Student: The target is a DUF4286 family protein from Aquirufa: MIQYNISLFIEPSITETALRALKTIIMPEIEKQAFIDQIHLFEISSHQEPDSNGYSLQCWLPEFEEGHKEFIEGVVSGFFQKEFANQYVYFPSQLKRV

The starting minibinder is: MSLLSSSGKRFWLRIRGRAVVRNRKGRTETYVFIANNYLAVSEAAARKIVEGFLDGLAITLAAEEEDEDATVTITYTVELEEAD

A model of the two together, with the target as the first chain:
Amino acid sequence: MIQYNISLFIEPSITETALRALKTIIMPEIEKQAFIDQIHLFEISSHQEPDSNGYSLQCWLPEFEEGHKEFIEGVVSGFFQKEFANQYVYFPSQLKRV
Amino acid sequence: MSLLSSSGKRFWLRIRGRAVVRNRKGRTETYVFIANNYLAVSEAAARKIVEGFLDGLAITLAAEEEDEDATVTITYTVELEEAD
């Protein structure tokens, strides 16, 4: 079992639009893939920076493959780079239960 | 200053470690993690991203315990290296 996460740090001016896109476009596109067990979006509420808002996109994959992680990263970063260039930073991570 | 402002420098940021999730009954789940990316931000911003990442990790792992008084303990190392 692998958890693949993308941490997103987003300029406040675009946050409302970005969250709407995450919930209505990006997450549905990822969730419909057969290799996705669950997908969730969390606010990093302890991230109290005045010039960025923090979120974590959590994906559960029953079996890990590099192509699956590349797909998830590509959907997220492709959309954000097209729509919000230079207004976000993302930070991917991989977790394995031991 | 803006956390997300471009800088003339890029950093390779690597974080790796373990997260132990303990529920209120003392049962534990252990995760090994690795996170890395190139960032075009200031060093100060990169360090704030580390803090945000770790906070997010604790929040998301605690959520798997169904809203109990779960605790998450994270032991980690950070490598921040300036790229060309």

Every structure and every effect on binding here is a computed prediction rather than a measurement.

Does M1N make this a better or a worse binder?

Tutor: Neither; it is predicted to stay comparable. M1, in the binder's opening loop, only grazes target D51. Asparagine makes no lasting contact, and binder S2 loses its backbone hydrogen bond to D51, apparently at little cost. The starting design remains the template.

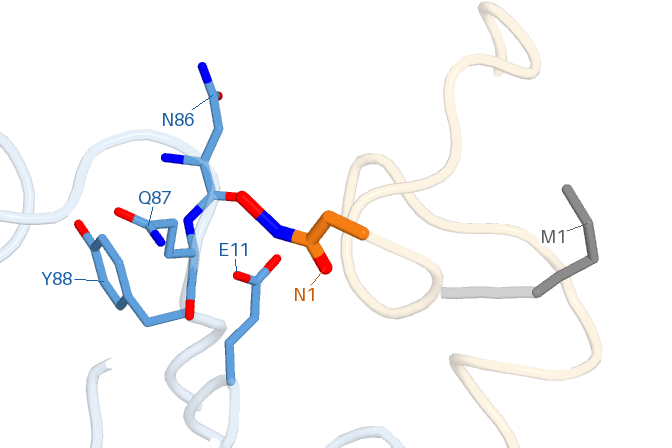
M1N near target E11, N86, Q87 and Y88, with the old side chain overlaid in gray, the new one orange and target residues blue. The close-ups each come from a single predicted structure, whose polar contacts are dashed; a bond that most other predictions lack is treated as absent in the text.

Student: How would you tag I59R: better, worse or tie?

Tutor: Far worse, as predicted. I59, on the binder's helix, rests against target I44, while arginine merely brushes target E43 and S45. Binder T60 gains a hydrogen bond to target Q58, but both T60 and A63 come off target F42. A long, charged side chain probably disrupts this hydrophobic patch.

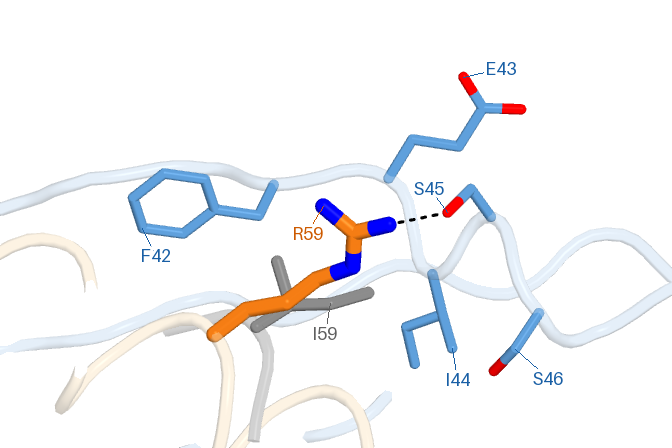
I59R with target F42, E43, I44, S45 and S46.

Student: Does F33T retain, exceed or fall short of the template's binding?

Tutor: It is predicted to fall far short. F33, on the binder's second strand, lies against target L95, and with threonine no reliable complex emerges. A small, polar side chain presumably cannot replace the ring's hydrophobic surface.

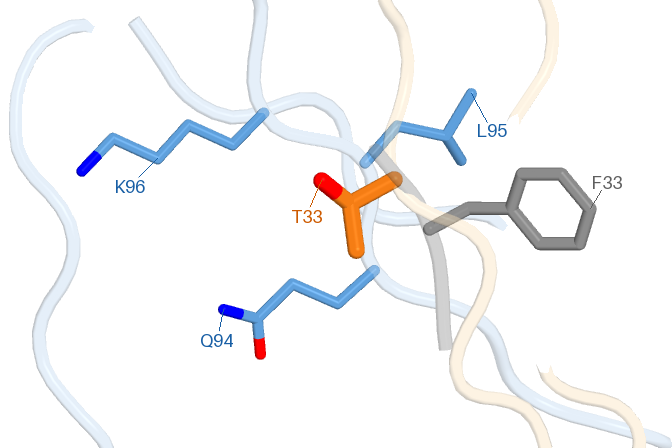
F33T laid onto the earlier pose, with target Q94, L95 and K96.

Student: By your best estimate, does L61A strengthen, weaken or preserve binding?

Tutor: It preserves it, by this estimate. Helix residue L61 also meets target L95, whereas alanine only skims L95 and target Q3. Binder I59 shifts from target I44 to F42, binder T60 gains a hydrogen bond to target N5, and binder L3 reaches target I10. These adjustments may offset the loss, but the template stays unchanged.

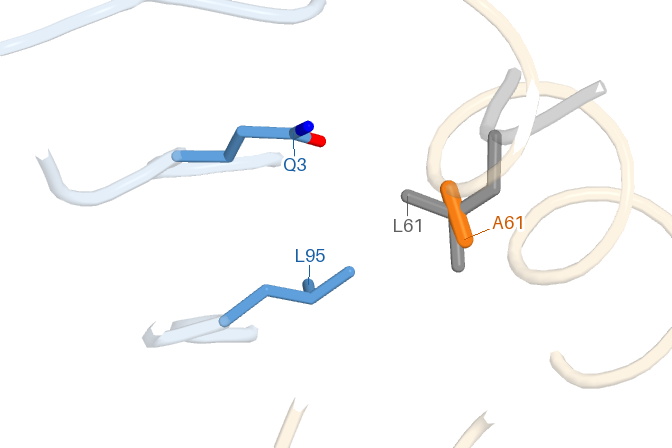
L61A with target Q3 and L95.

Student: What's A35W likely to do to binding?

Tutor: Likely diminish it sharply, according to the prediction. A35, on the second strand, sits against target F91 and S93. Tryptophan leaves the binder without a credible placement, which suggests there is too little room for its double ring.

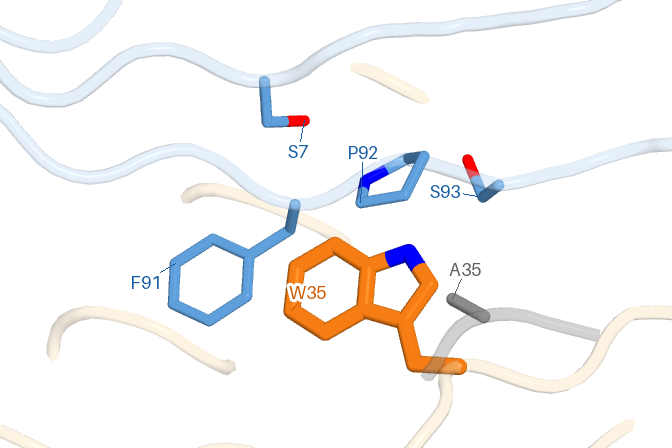
A35W with target S7, F91, P92 and S93.

Student: Would F33W give a better or a worse binder?

Tutor: A much worse one, in the prediction. The contact with target L95 gives way to an uncertain binding arrangement. Since tryptophan fails as threonine does, the position seems to need a particular size and shape, and being aromatic is not enough.

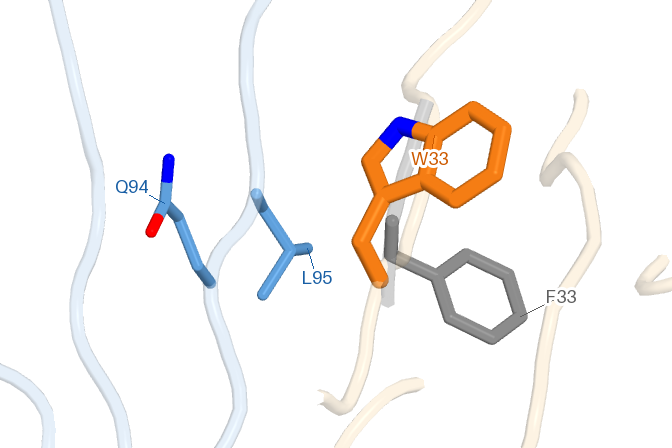
F33W laid onto the earlier pose, with target Q94 and L95.

Student: Is L4K better, worse or a tie?

Tutor: A predicted tie. L4, in the opening loop, nestles against target E11, Q87, Y88 and V89, while lysine lies against target N86 instead. Binder L3 picks up Y88, and binder S2 loses its bond to target D51. The loop seems able to settle in several ways. We keep the template.

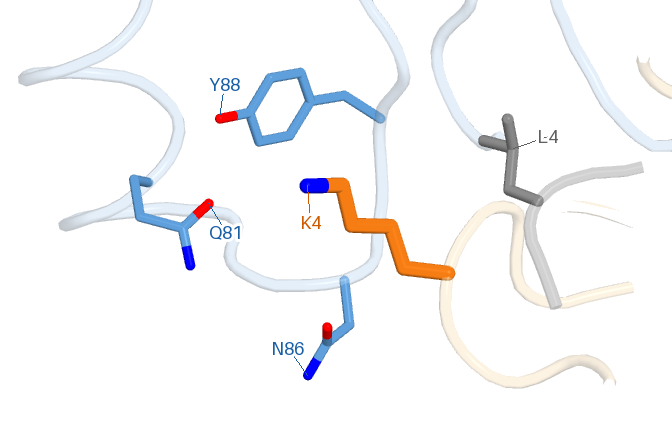
L4K with the old binder overlaid, near target Q81, N86 and Y88.

Student: Does F53W match, exceed or fall short of the template?

Tutor: Its computed binding falls far short. F53 reaches from the helix to target F91 and S93, and this candidate has no dependable placement. The larger ring probably crowds the same patch that binder A35 faces.

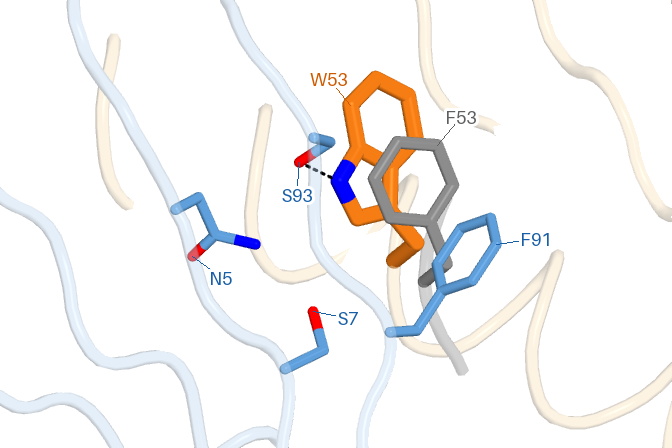
F53W with target N5, S7, F91 and S93.

Student: What is your estimate for L13I?

Tutor: It is expected to preserve binding. Position 13, on the binder's first strand, touches target F91 with either residue. The two are equally large and similarly hydrophobic, so the branching appears to matter little. The template keeps leucine.

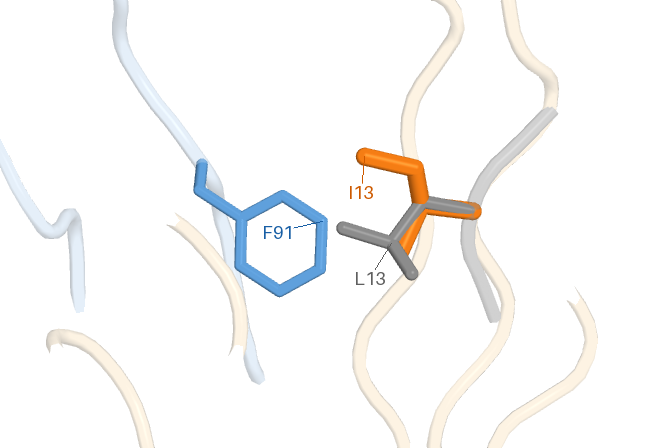
L13I with target F91.

Student: What's I49F likely to do?

Tutor: Likely nothing to the predicted binding. Helix residue I49 contacts target F9, V89 and F91; phenylalanine keeps F9 and V89 but trades F91 for H47. The binder's opening loop also loses contacts with target D51 and S52. This spot seems to accommodate a larger hydrophobic group without rewarding it, so I49 stays.

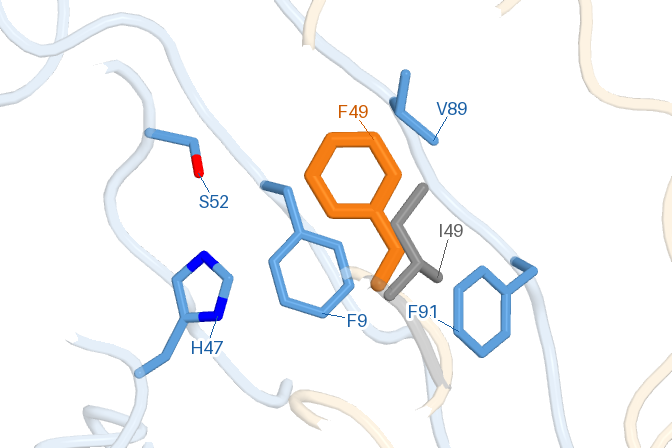
I49F with target F9, H47, S52, V89 and F91.

Student: Does T60V turn this into a better or a worse binder?

Tutor: A better binder, by prediction. T60, on the helix, lies against target F42, and valine contacts both F42 and target Q58. Binder E64 gains hydrogen bonds to target Q3 and Q58, although binder Y31 leaves target L95. Valine has threonine's shape with a methyl in place of the hydroxyl, which probably suits the aromatic neighbour. This candidate becomes the template.

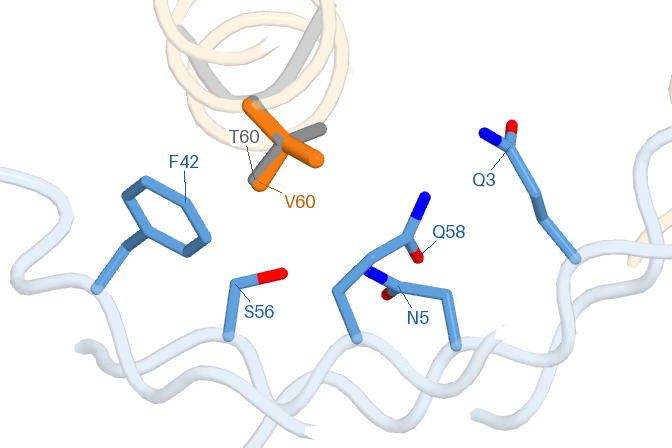
T60V with target Q3, N5, F42, S56 and Q58.

Student: Which tag fits K48N: better, worse or tie?

Tutor: Tie, as computed. K48, on the helix, forms a salt bridge with target E49. Asparagine stays against E49 and makes a hydrogen bond instead, so a neutral polar partner appears sufficient. The template keeps lysine.

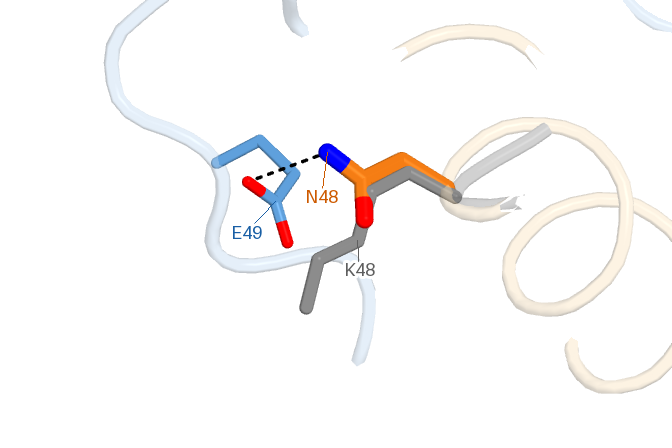
K48N with target E49.

Student: Does L39A retain, exceed or fall short of the template's binding?

Tutor: It falls short in the prediction. L39, on the second strand, makes only glancing contact with target V89 and Y90, and alanine makes none that persists. Binder E51 now lies near the like-charged target E49, and binder L3 leaves target S52. The leucine may help position its surroundings, though its own slight contacts hardly explain the drop.

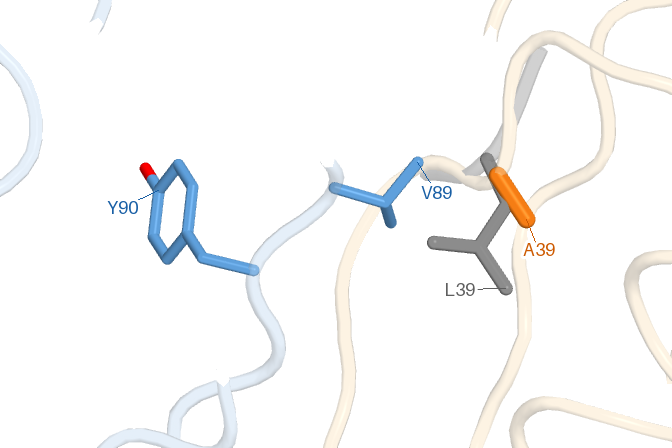
L39A with target V89 and Y90.

Student: Would you estimate that I15W strengthens, weakens or preserves binding?

Tutor: It weakens it greatly, by this estimate. I15, on the first strand, rests on target F91, and tryptophan yields no convincing complex. As at binder positions 35 and 53, the space around F91 looks too tight for so much bulk.

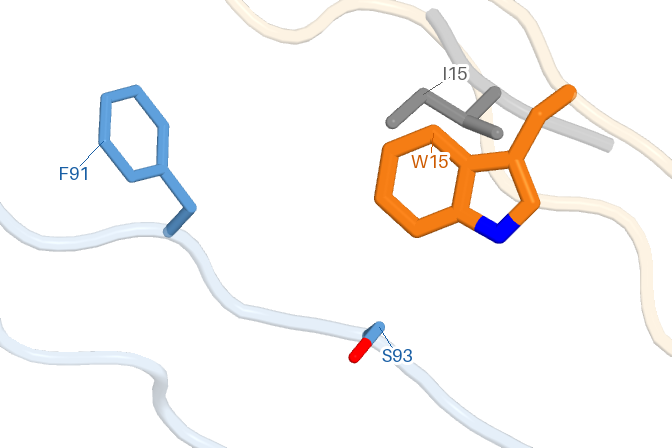
I15W with target F91 and S93.

Student: What's the likely effect of L61M?

Tutor: It is predicted to diminish binding. Methionine contacts target L95 just as leucine does, so the contacts don't explain this. Alanine is tolerated on the earlier template, so the cost may come from fitting in a longer, more flexible chain.

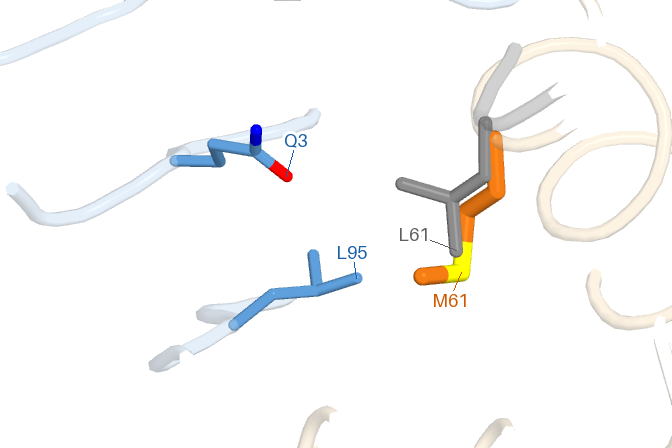
L61M with target Q3 and L95.

Student: Is the F33H candidate a better or a worse binder?

Tutor: A far worse binder, as modelled. Histidine keeps a ring where phenylalanine meets target L95, but it is smaller and more polar, and no trustworthy arrangement results. With threonine and tryptophan, this suggests that both fit and hydrophobicity matter, perhaps for the binder's own fold too.

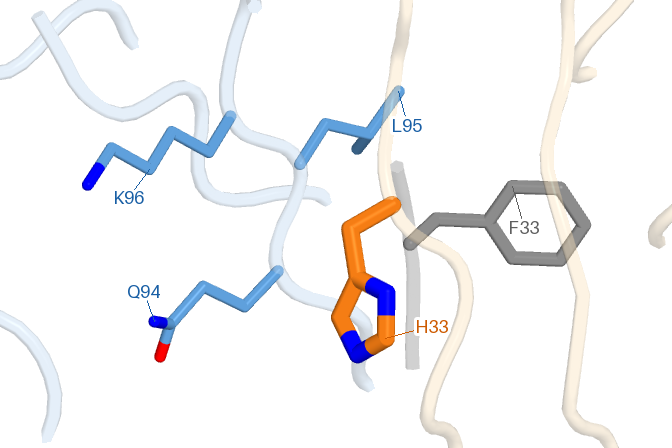
F33H laid onto the earlier pose, with target Q94, L95 and K96.

Student: Better, worse or tie for I34V?

Tutor: The prediction is a tie. This second-strand residue pairs with target Q94 through a backbone hydrogen bond, which valine keeps. Both side chains are beta-branched and suit a strand, probably explaining the indifference. I34 stays.

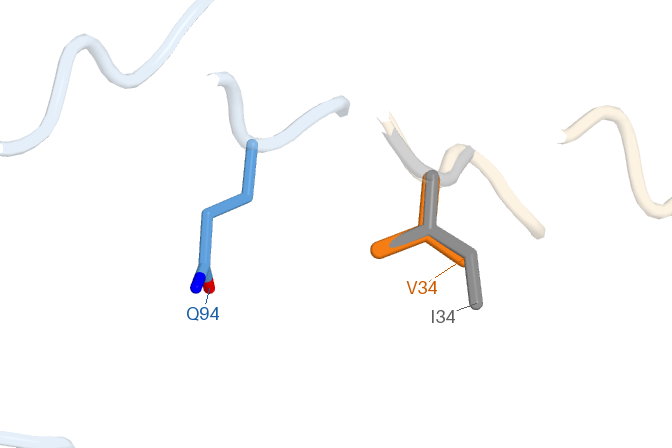
I34V with target Q94.

Student: On the T60V template, does M1N retain, exceed or fall short of the current binding?

Tutor: It is expected to retain it. Here M1 makes a backbone hydrogen bond to target D51. Asparagine only brushes D51 and target E11, but binder L3 now bonds to D51 through its backbone. The loop again seems adaptable, and the template is unchanged.

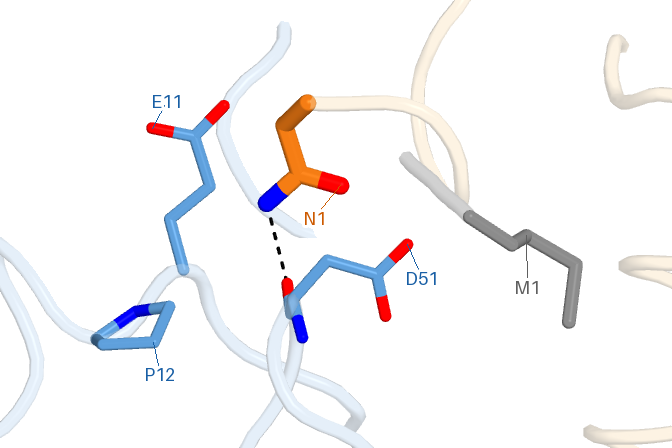
M1N with the old binder overlaid, near target E11, P12 and D51.

Student: What is your best estimate for A35G?

Tutor: It strengthens binding, by this estimate. Alanine sits against target F91 and S93, whereas glycine only grazes F91, P92 and S93. Binder I49 also leaves F91, and binder S2 loses its bond to target D51, so the contacts don't account for the gain. Given the result with tryptophan, even a methyl may crowd this spot. The substitution joins the template.

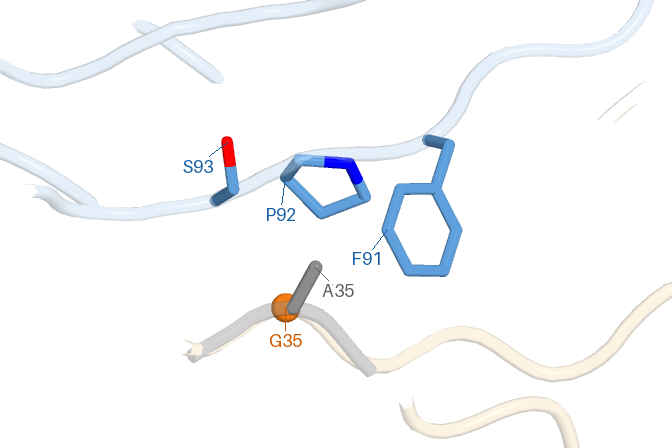
A35G with target F91, P92 and S93.

Student: Which design comes out best overall?

Tutor: A35G+T60V, which is predicted to bind far better than the start, with a confidently modelled interface: MSLLSSSGKRFWLRIRGRAVVRNRKGRTETYVFIGNNYLAVSEAAARKIVEGFLDGLAIVLAAEEEDEDATVTITYTVELEEAD

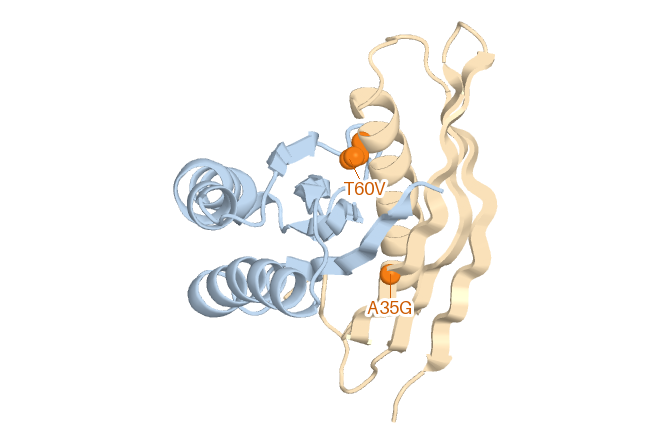
The final complex, with the target pale blue, the binder pale orange and the substituted positions as orange spheres.

Student: What does this target want from a binder?

Tutor: The predictions favor a strand that pairs its backbone with target Q94, K96 and V98, through binder positions 34, 32 and 30. Alongside, binder E29 forms a salt bridge with target R97, and binder N37 bonds to the backbone of target Y90.

They also favor closely fitted hydrophobic side chains: phenylalanine at binder 33 against target L95, phenylalanine at 53 and isoleucine at 15 against target F91, and leucine or isoleucine at 13. Position 35 does best with glycine. On the helix, I59 and V60 suit target I44 and F42, while binder E64 supplies hydrogen bonds to target Q3, Q58 and W60.

The opening loop and binder positions 34, 48 and 49 tolerate the substitutions tried. The predictions argue against tryptophan at 15, 33, 35 or 53, polar residues at 33, arginine at 59, methionine at 61, and trimming L39 to alanine.